Side-chain swaps in a nanobody against a DsrE/DsrF family protein

Target, an intracellular sulfur oxidation DsrE/DsrF family protein from Burkholderiales: MSDQAVLKVVLHAPTADALQRARSNAGNLLREEPGAHVKIVLNAQAAIAALDEPQEALDAITWLCPNTLNRANRQNRAPLQVLAHGAILELARLQQDGWAYIRT

Starting nanobody (VHH): QVQLVESGGGMVQPGGSLRLSCAASGFTFKDSVMSWVRRAPGKGPEWVSTIFPGGGIIYYADSVKGRFTISRDNAKNTLYLQMNSLKPEDTALYYCARRNVDSIRSDPRDHWGQGTQVTVSS

In silico complex, binder last:
């Protein structure tokens, strides 16, 4: 399978409940399509919930909105990562790059 | 800078075993999602296996499931692939790959090593 044929999915969660669904959906997607590329993008309350509730494996594919961290005066924790720009701009650009967008 | 150096390839008969290693440096290995990818003669890349940080989430391509085992040693910054019950169709150049996590928009497979050759023949 070529790199161009590989499924690319970005899961977006803006709330704590949506974070739980994003984590579950990432697991389900990878179980059904193990070669897929999956990224999780969090803003608003979901970003804070991820800092408070570690998920060691999936945190490595999880990205937090910097605006949320700044507003909440929270520091990031590895292996979670911080987006270079706000979540909406990054999500729009990912869609331009061929990532399927799914709000959870 | 990211470096990935694969080793352990060679020639074996069908049914044989090999253990591949990938020495990693230039990034925080323990926090990284790592994969094996292979390229058979005249074919494009084929994903083989992925292991997540902590080692609790592991995936295999159907063609290798039950025969190959991916593992990692975070103290040695080394990724492994134990290959058992090898078949001629496993003949390929095997690459260690780090999922790119430096930027969300980076290609997920932009850091590969040079590869190590595995040849399965009578």
């Amino acid at each position: 399978m070529s790199d161009q044929a590989v499924l690319k999915v970005v899961l977006h969660a803006p709330t704590a409940d949506a974070l739980q669904r994003a984590r579950s959906n990432a697991g389900n997607l990878l179980r059904e399509e193990p070669g897929a590329h999956v990224k999780i993008v969090l803003n608003a309350q979901a970003a804070i919930a991820a800092l408070d509730e570690p998920q060691e494996a999936l945190d490595a594919i999880t990205w937090l909105c910097p605006n949320t961290l700044n507003r909440a005066n929270r520091q990031n924790r590895a292996p979670l990562q911080v987006l270079a720009h706000g979540a909406i701009l990054e999500l729009a650009r990912l869609q331009q790059d061929g990532w399927a967008y799914i709000r959870t | 800078q990211v470096q990935l150096v694969e080793s352990g390839g060679g020639m074996v008969q069908p049914g044989g075993s090999l253990r591949l290693s990938c020495a990693a440096s230039g990034f925080t290995f323990k926090d990284s999602v790592m994969s094996w990818v292979r390229r058979a003669p005249g074919k494009g890349p084929e994903w083989v296996s992925t292991i997540f940080p902590g080692g609790g989430i592991i995936y295999y391509a159907d063609s290798v499931k039950g025969r190959f085992t991916i593992s990692r040693d975070n103290a040695k910054n080394t990724l492994y692939l134990q290959m058992n019950s090898l078949k001629p169709e496993d003949t390929a150049l095997y690459y260690c790959a780090r999922r790119n996590v430096d930027s969300i928009r980076s290609d997920p497979r932009d850091h590969w090593g040079q590869g190590t050759q595995v040849t399965v023949s009578s």

The site spans helices, strands and loops of the target. The nanobody's CDR2 covers a largely nonpolar helical patch made of target Leu30, Ala57, Leu58, Ala60 and Ile61. CDR1 meets a loop at target Pro79, and framework Trp47 rests on another at target Pro34 and Gly35. In CDR3, Ile104 sits among target Lys39, Trp63, Leu83 and Leu94, while Arg105 faces a charged helix carrying target Glu90, Arg93 and Asp97.

Residues are numbered sequentially along each chain, not by an antibody scheme. All structures and binding effects here are computed, and none has been measured. Each variant is compared with the parent sequence, meaning the best design up to that point.

1. Arg105→Tyr + Ser106→Trp is predicted to weaken binding greatly. In the parent sequence, Arg105 forms a salt bridge with target Asp97 and lies against Arg93 and Leu94, while Ser106 only grazes target Lys39. The variant cannot be placed reliably on the target. Losing the charge or adding two bulky rings could each be responsible.

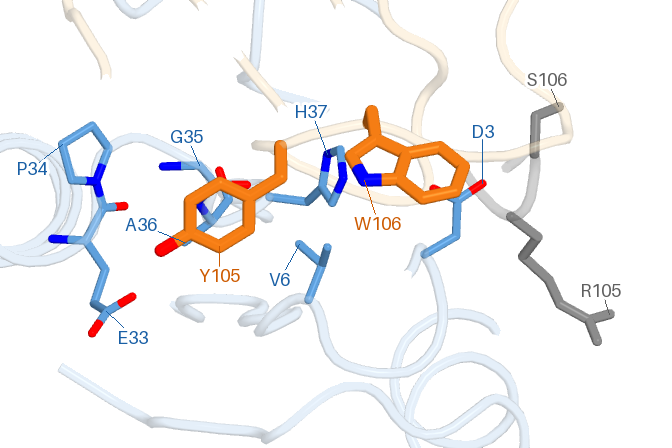
Arg105→Tyr + Ser106→Trp laid onto the earlier design's pose, with old side chains in gray, new ones in orange and target residues, including Asp3, Pro34 and His37, in blue. Throughout, dashed lines are the polar contacts of just the one model drawn; the description keeps to bonds found in a majority of the models.

2. Asp31→Tyr is expected to give a much stronger binder. Asp31 in CDR1 touches only target Pro79, whereas the tyrosine covers both Ala78 and Pro79. An aromatic ring probably suits this nonpolar stretch of loop better than a carboxylate, which is costly to take out of water. Tyr31 joins the parent sequence.

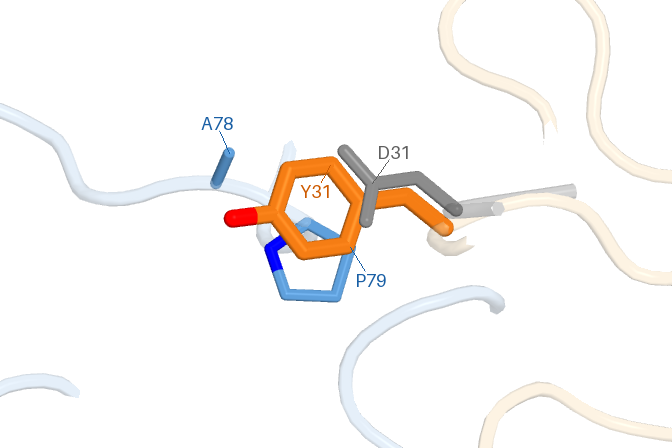
Asp31→Tyr beside target Ala78 and Pro79.

3. Val101→Thr is predicted to be tolerated, with no clear change. The CDR3 valine brushes target Trp63 and Gln81. Threonine, similar in shape but carrying a hydroxyl, settles against Trp63, while binder Arg99 loses a hydrogen bond to target His37. These effects may cancel, and the parent sequence stays as it is.

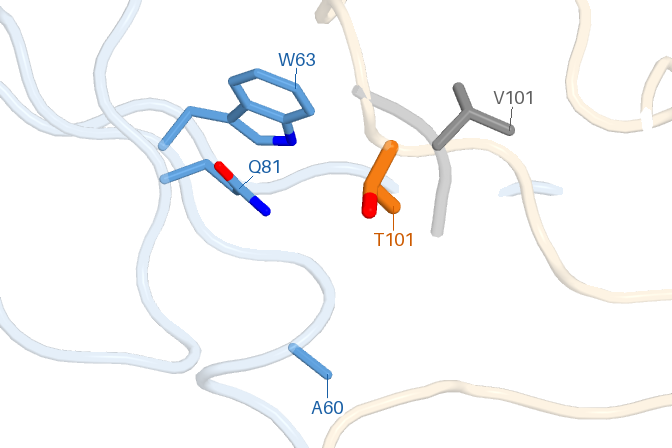
Val101→Thr with target Ala60, Trp63 and Gln81.

4. Val33→Leu + Ile104→Val is computed to be strongly unfavorable. Leu33 in CDR1 makes firmer contact with target Ile61. Val104 keeps the backbone hydrogen bond to target Lys39 and the contacts with Trp63 and Leu83, but trades packing against Lys39 and Leu94 for Glu90. Binder Trp47, Phe52 and Tyr59 also lose contacts, although Arg99 and Pro108 gain some. An underfilled pocket at 104 and crowding at 33 are both plausible, and the pair is dropped.

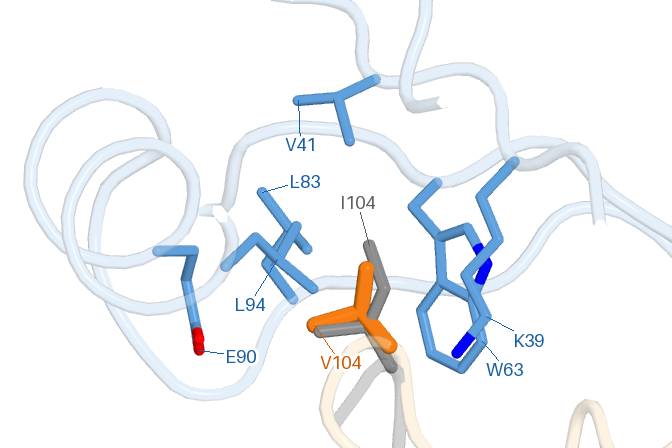
Ile104→Val among target Lys39, Trp63, Leu83, Glu90 and Leu94.

5. Arg105→Glu is predicted to be highly damaging. The salt bridge to target Asp97 and the packing against Arg93 disappear, leaving a faint contact with target Lys39. Reversing the charge removes a possible repulsion from Arg93, but the same helix carries Glu90 and Asp97, which probably make it a poor neighbor for another acid.

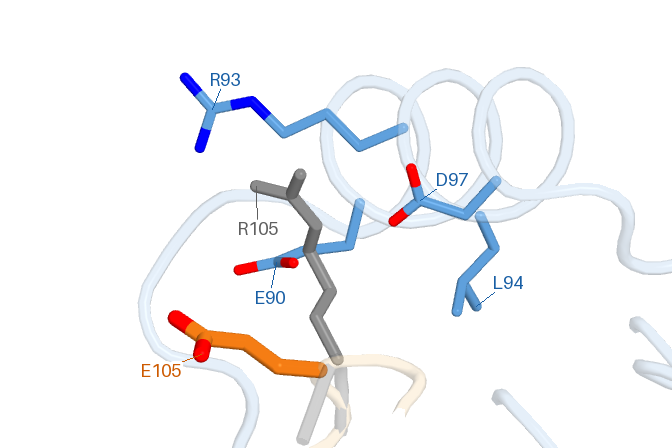
Arg105→Glu with target Glu90, Arg93, Leu94 and Asp97.

6. With Pro53→Leu + Asp102→Leu, the nanobody is expected to be a much weaker binder. Pro53 in the parent sequence rests on target Ala60, and Asp102 lies at the fringe of target Trp63 and Gln81. No dependable bound structure emerges for the variant. Losing the proline may reshape CDR2, but that cannot be separated from the CDR3 swap.

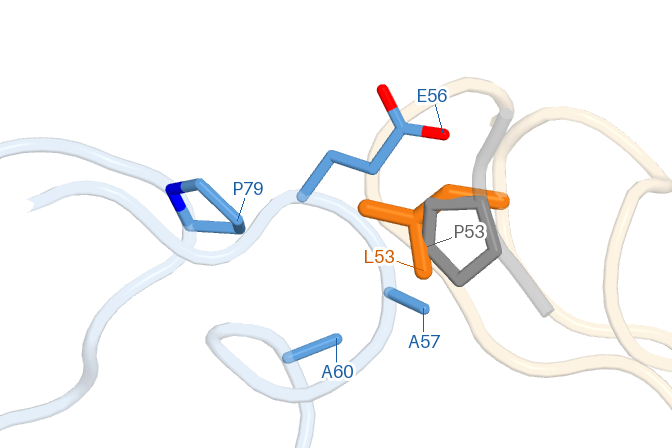
Pro53→Leu near target Glu56, Ala57, Ala60 and Pro79.

7. Ile57→Leu + Val101→Thr is predicted to strengthen binding. In the current parent sequence Ile57 contacts only target Ala57, while leucine, which branches farther from the backbone, also reaches Leu58. Thr101 again lies against target Trp63. Binder Trp47 loses target Gly35, and binder Arg99 loses its hydrogen bond to target His37. Since Thr101 alone is neutral in variant 3, the gain probably comes from Leu57, alone or in concert with it. Both swaps are carried forward.

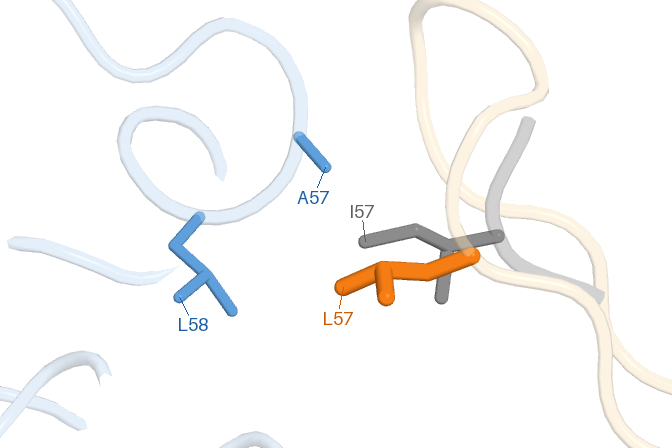
Ile57→Leu beside target Ala57 and Leu58.

8. Asp107→Ser is computed to be neutral. Neither side chain makes lasting contact with the target, which may explain the tolerance. New contacts appear elsewhere, including a backbone hydrogen bond from binder Ser106 to target Lys39, but they bring no clear benefit and the swap is not kept.

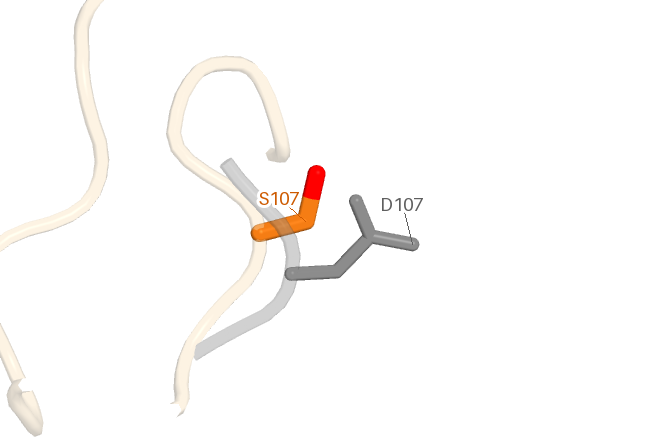
Asp107→Ser, with no target residue near enough to draw.

9. Pro53→Met is predicted to weaken binding sharply. Methionine keeps the proline's contact with target Ala60 and extends to Glu56 and Pro79, so the contacts do not explain the loss. A reasonable inference, consistent with variant 6, is that the compact, rigid proline holds CDR2 in a shape that fits the helix.

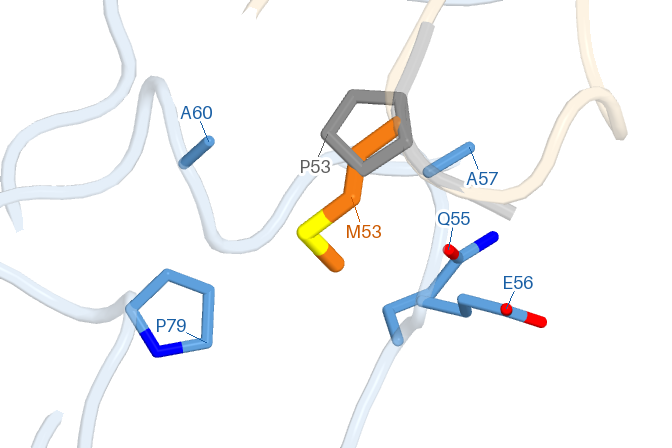
Pro53→Met with target Gln55, Glu56, Ala57, Ala60 and Pro79.

10. Phe52→Tyr is predicted to be tolerated, without a gain. Either ring sits on target Leu30, Ala57 and Ile61. The aromatic surface seems to do the work on this hydrophobic patch, and the added hydroxyl finds no evident partner. The parent sequence retains Phe52.

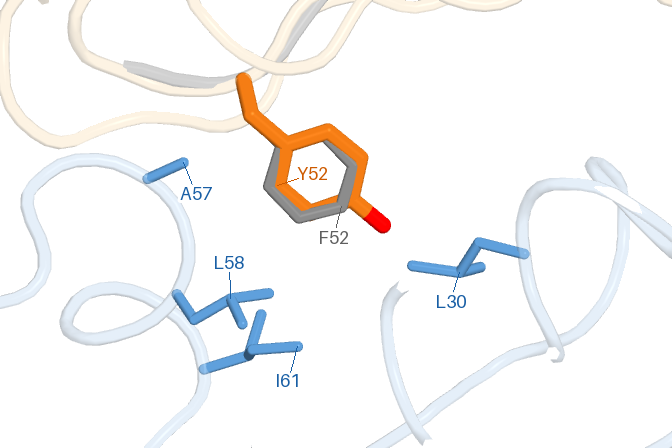
Phe52→Tyr among target Leu30, Ala57, Leu58 and Ile61.

11. Val33→Lys + Arg105→Ser is computed to be very unfavorable. The modelled complex is too uncertain to give new contacts. Lysine brings a charge to a position bordering nonpolar target Ala60 and Ile61, and serine removes the charge that pairs with target Asp97. Either swap, or both, could account for the result.

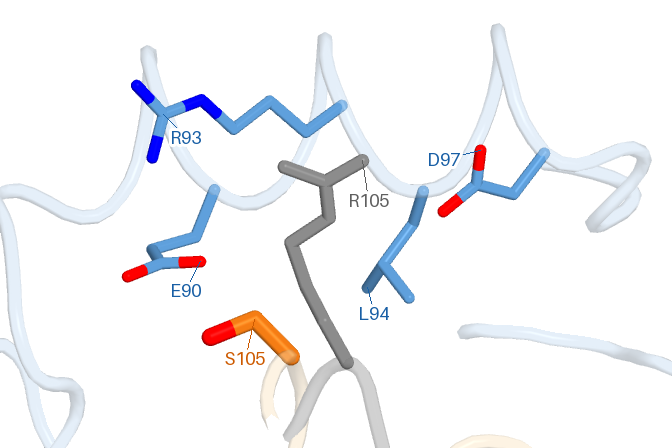
Arg105→Ser with target Glu90, Arg93, Leu94 and Asp97.

12. Gly54→Pro + Arg105→Lys is expected to bind about as well as the parent sequence. Pro54 lies against target Glu56, which glycine hardly reaches. Lys105 stays near target Arg93 but lacks arginine's packing and its salt bridge to Asp97. Binder Arg99 and Asn100 gain hydrogen bonds, while Leu57 loses target Leu58. A positive charge may be enough at 105, or the gains may mask a cost. Neither swap is adopted.

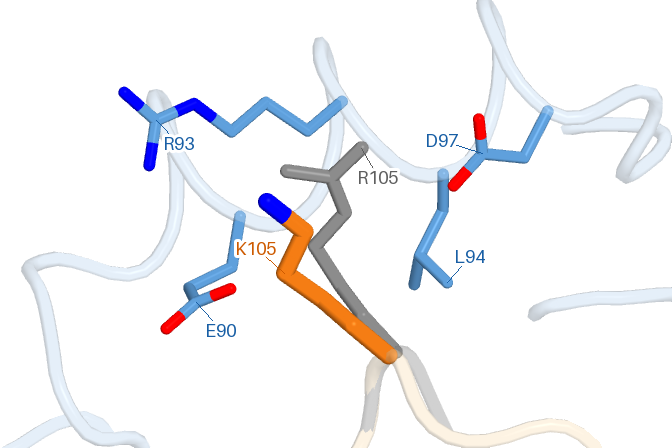
Arg105→Lys with target Glu90, Arg93, Leu94 and Asp97.

13. Asp102→His is predicted to leave binding essentially unchanged. Aspartate only skims target Gln81, and histidine does little more with Trp63 and Gln81, so this position looks peripheral. Binder Asn100 gains a hydrogen bond to the backbone of target Ala60, and Trp47 regains target Gly35, to no clear effect. Asp102 stays.

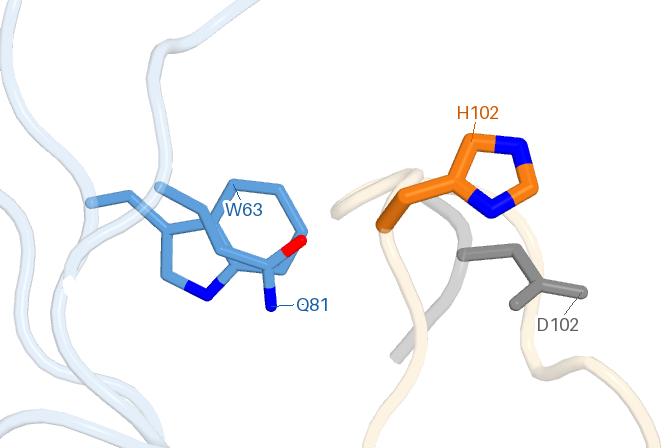
Asp102→His near target Trp63 and Gln81.

14. Arg99→His is predicted to be advantageous. This CDR3 arginine makes only glancing contact with target Ile61, whereas histidine packs against it. A compact, mostly uncharged ring plausibly suits that hydrophobic side chain better than a long cation does. Binder Trp47 also recovers target Gly35, and Thr101 meets target Gln81. His99 enters the parent sequence.

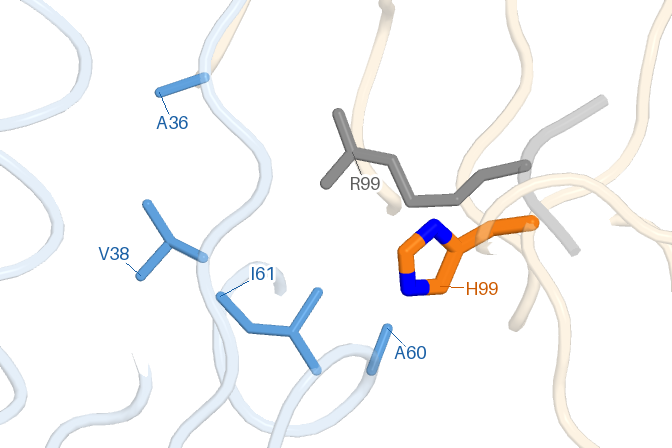
Arg99→His with target Ala36, Val38, Ala60 and Ile61.

15. Gly54→His is computed to be unfavorable. Histidine makes fuller contact with target Glu56, and binder Asn100 gains a hydrogen bond to the backbone of target Ala60, while Thr101 loses target Gln81. The contacts offer no clear explanation. Proline also reaches Glu56 in the neutral variant 12, so histidine's bulk is a likelier cause than a strict need for glycine.

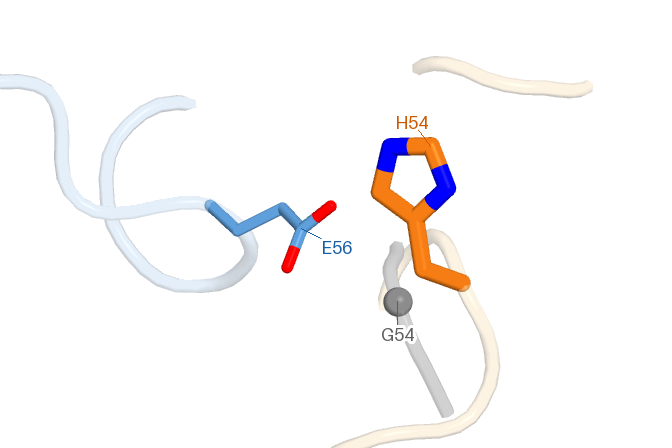
Gly54→His beside target Glu56.

16. Ile104→Pro is expected to make a weaker binder. Proline preserves the backbone hydrogen bond to target Lys39 and the contacts with Trp63, Leu83 and Leu94, but no longer packs against Lys39. Val104 loses that packing too, suggesting that isoleucine's reach matters. Binder Arg105 picks up target Leu94, while Asp107 comes close to target Asp3, where repulsion may add to the cost.

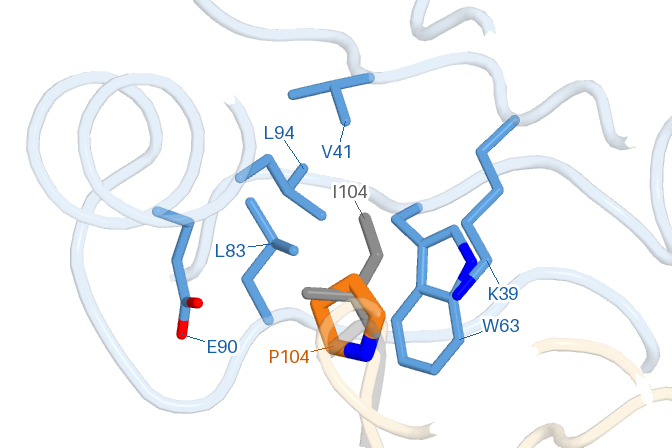
Ile104→Pro among target Lys39, Val41, Trp63, Leu83 and Leu94.

17. Arg105→Val is predicted to weaken binding. The short nonpolar side chain only brushes target Glu90, Arg93, Leu94 and Asp97, giving up the salt bridge and the packing along Arg93. Together with the other swaps here, this suggests that a long, positive side chain is worth having despite the like charge nearby. Arg105 is retained.

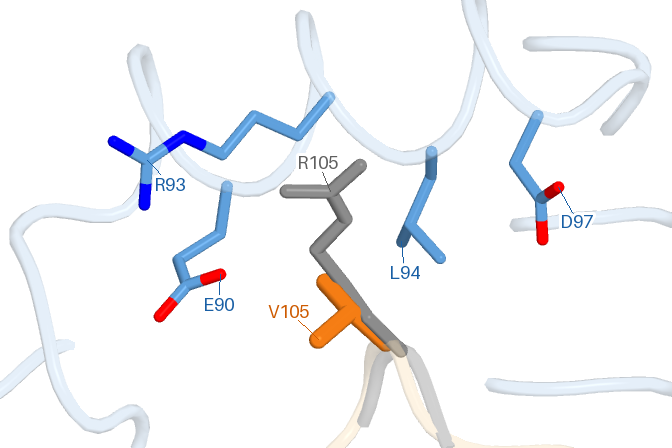
Arg105→Val with target Glu90, Arg93, Leu94 and Asp97.

The best design overall is variant 14, which carries Asp31→Tyr + Ile57→Leu + Arg99→His + Val101→Thr. It is expected to be a much stronger binder than the starting nanobody, and its interface is modelled with confidence.

Final sequence: QVQLVESGGGMVQPGGSLRLSCAASGFTFKYSVMSWVRRAPGKGPEWVSTIFPGGGLIYYADSVKGRFTISRDNAKNTLYLQMNSLKPEDTALYYCARHNTDSIRSDPRDHWGQGTQVTVSS

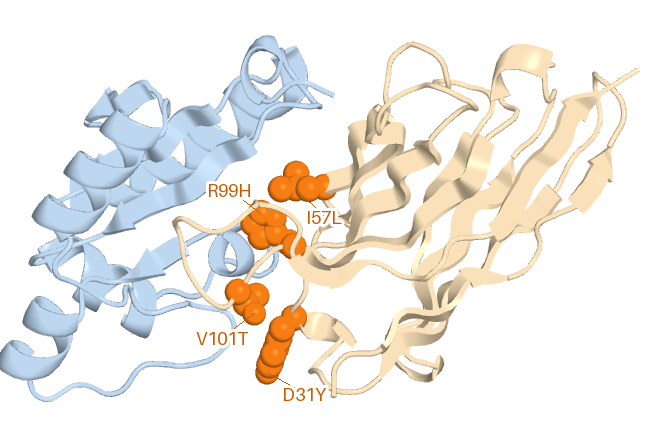
The whole final complex, with the target in pale blue, the binder in pale orange and the side chains that differ from the start as orange spheres.

Against this target, the predictions favor well-fitted, uncharged side chains on the nonpolar surfaces. That means an aromatic ring at binder position 31 over target Ala78 and Pro79, leucine at 57 against target Ala57 and Leu58, and histidine at 99 against target Ile61. Position 52 takes phenylalanine or tyrosine, and binder Trp47, Tyr59 and Pro108 complete the footprint from target Leu30 to His37, though they are never varied.

The predictions also favor keeping proline at 53 on target Ala60, isoleucine at 104 among target Lys39, Trp63, Leu83 and Leu94, and a long cation at 105, where arginine pairs with target Asp97. Threonine at 101, histidine at 102 and serine at 107 are each predicted to be tolerated. The things to avoid are a larger, flexible side chain at 53, histidine at 54, a shorter side chain at 104, and an acidic or small uncharged one at 105. Extra contact alone is a poor guide, since Met53 and His54 both touch more of the target and are both predicted to weaken binding.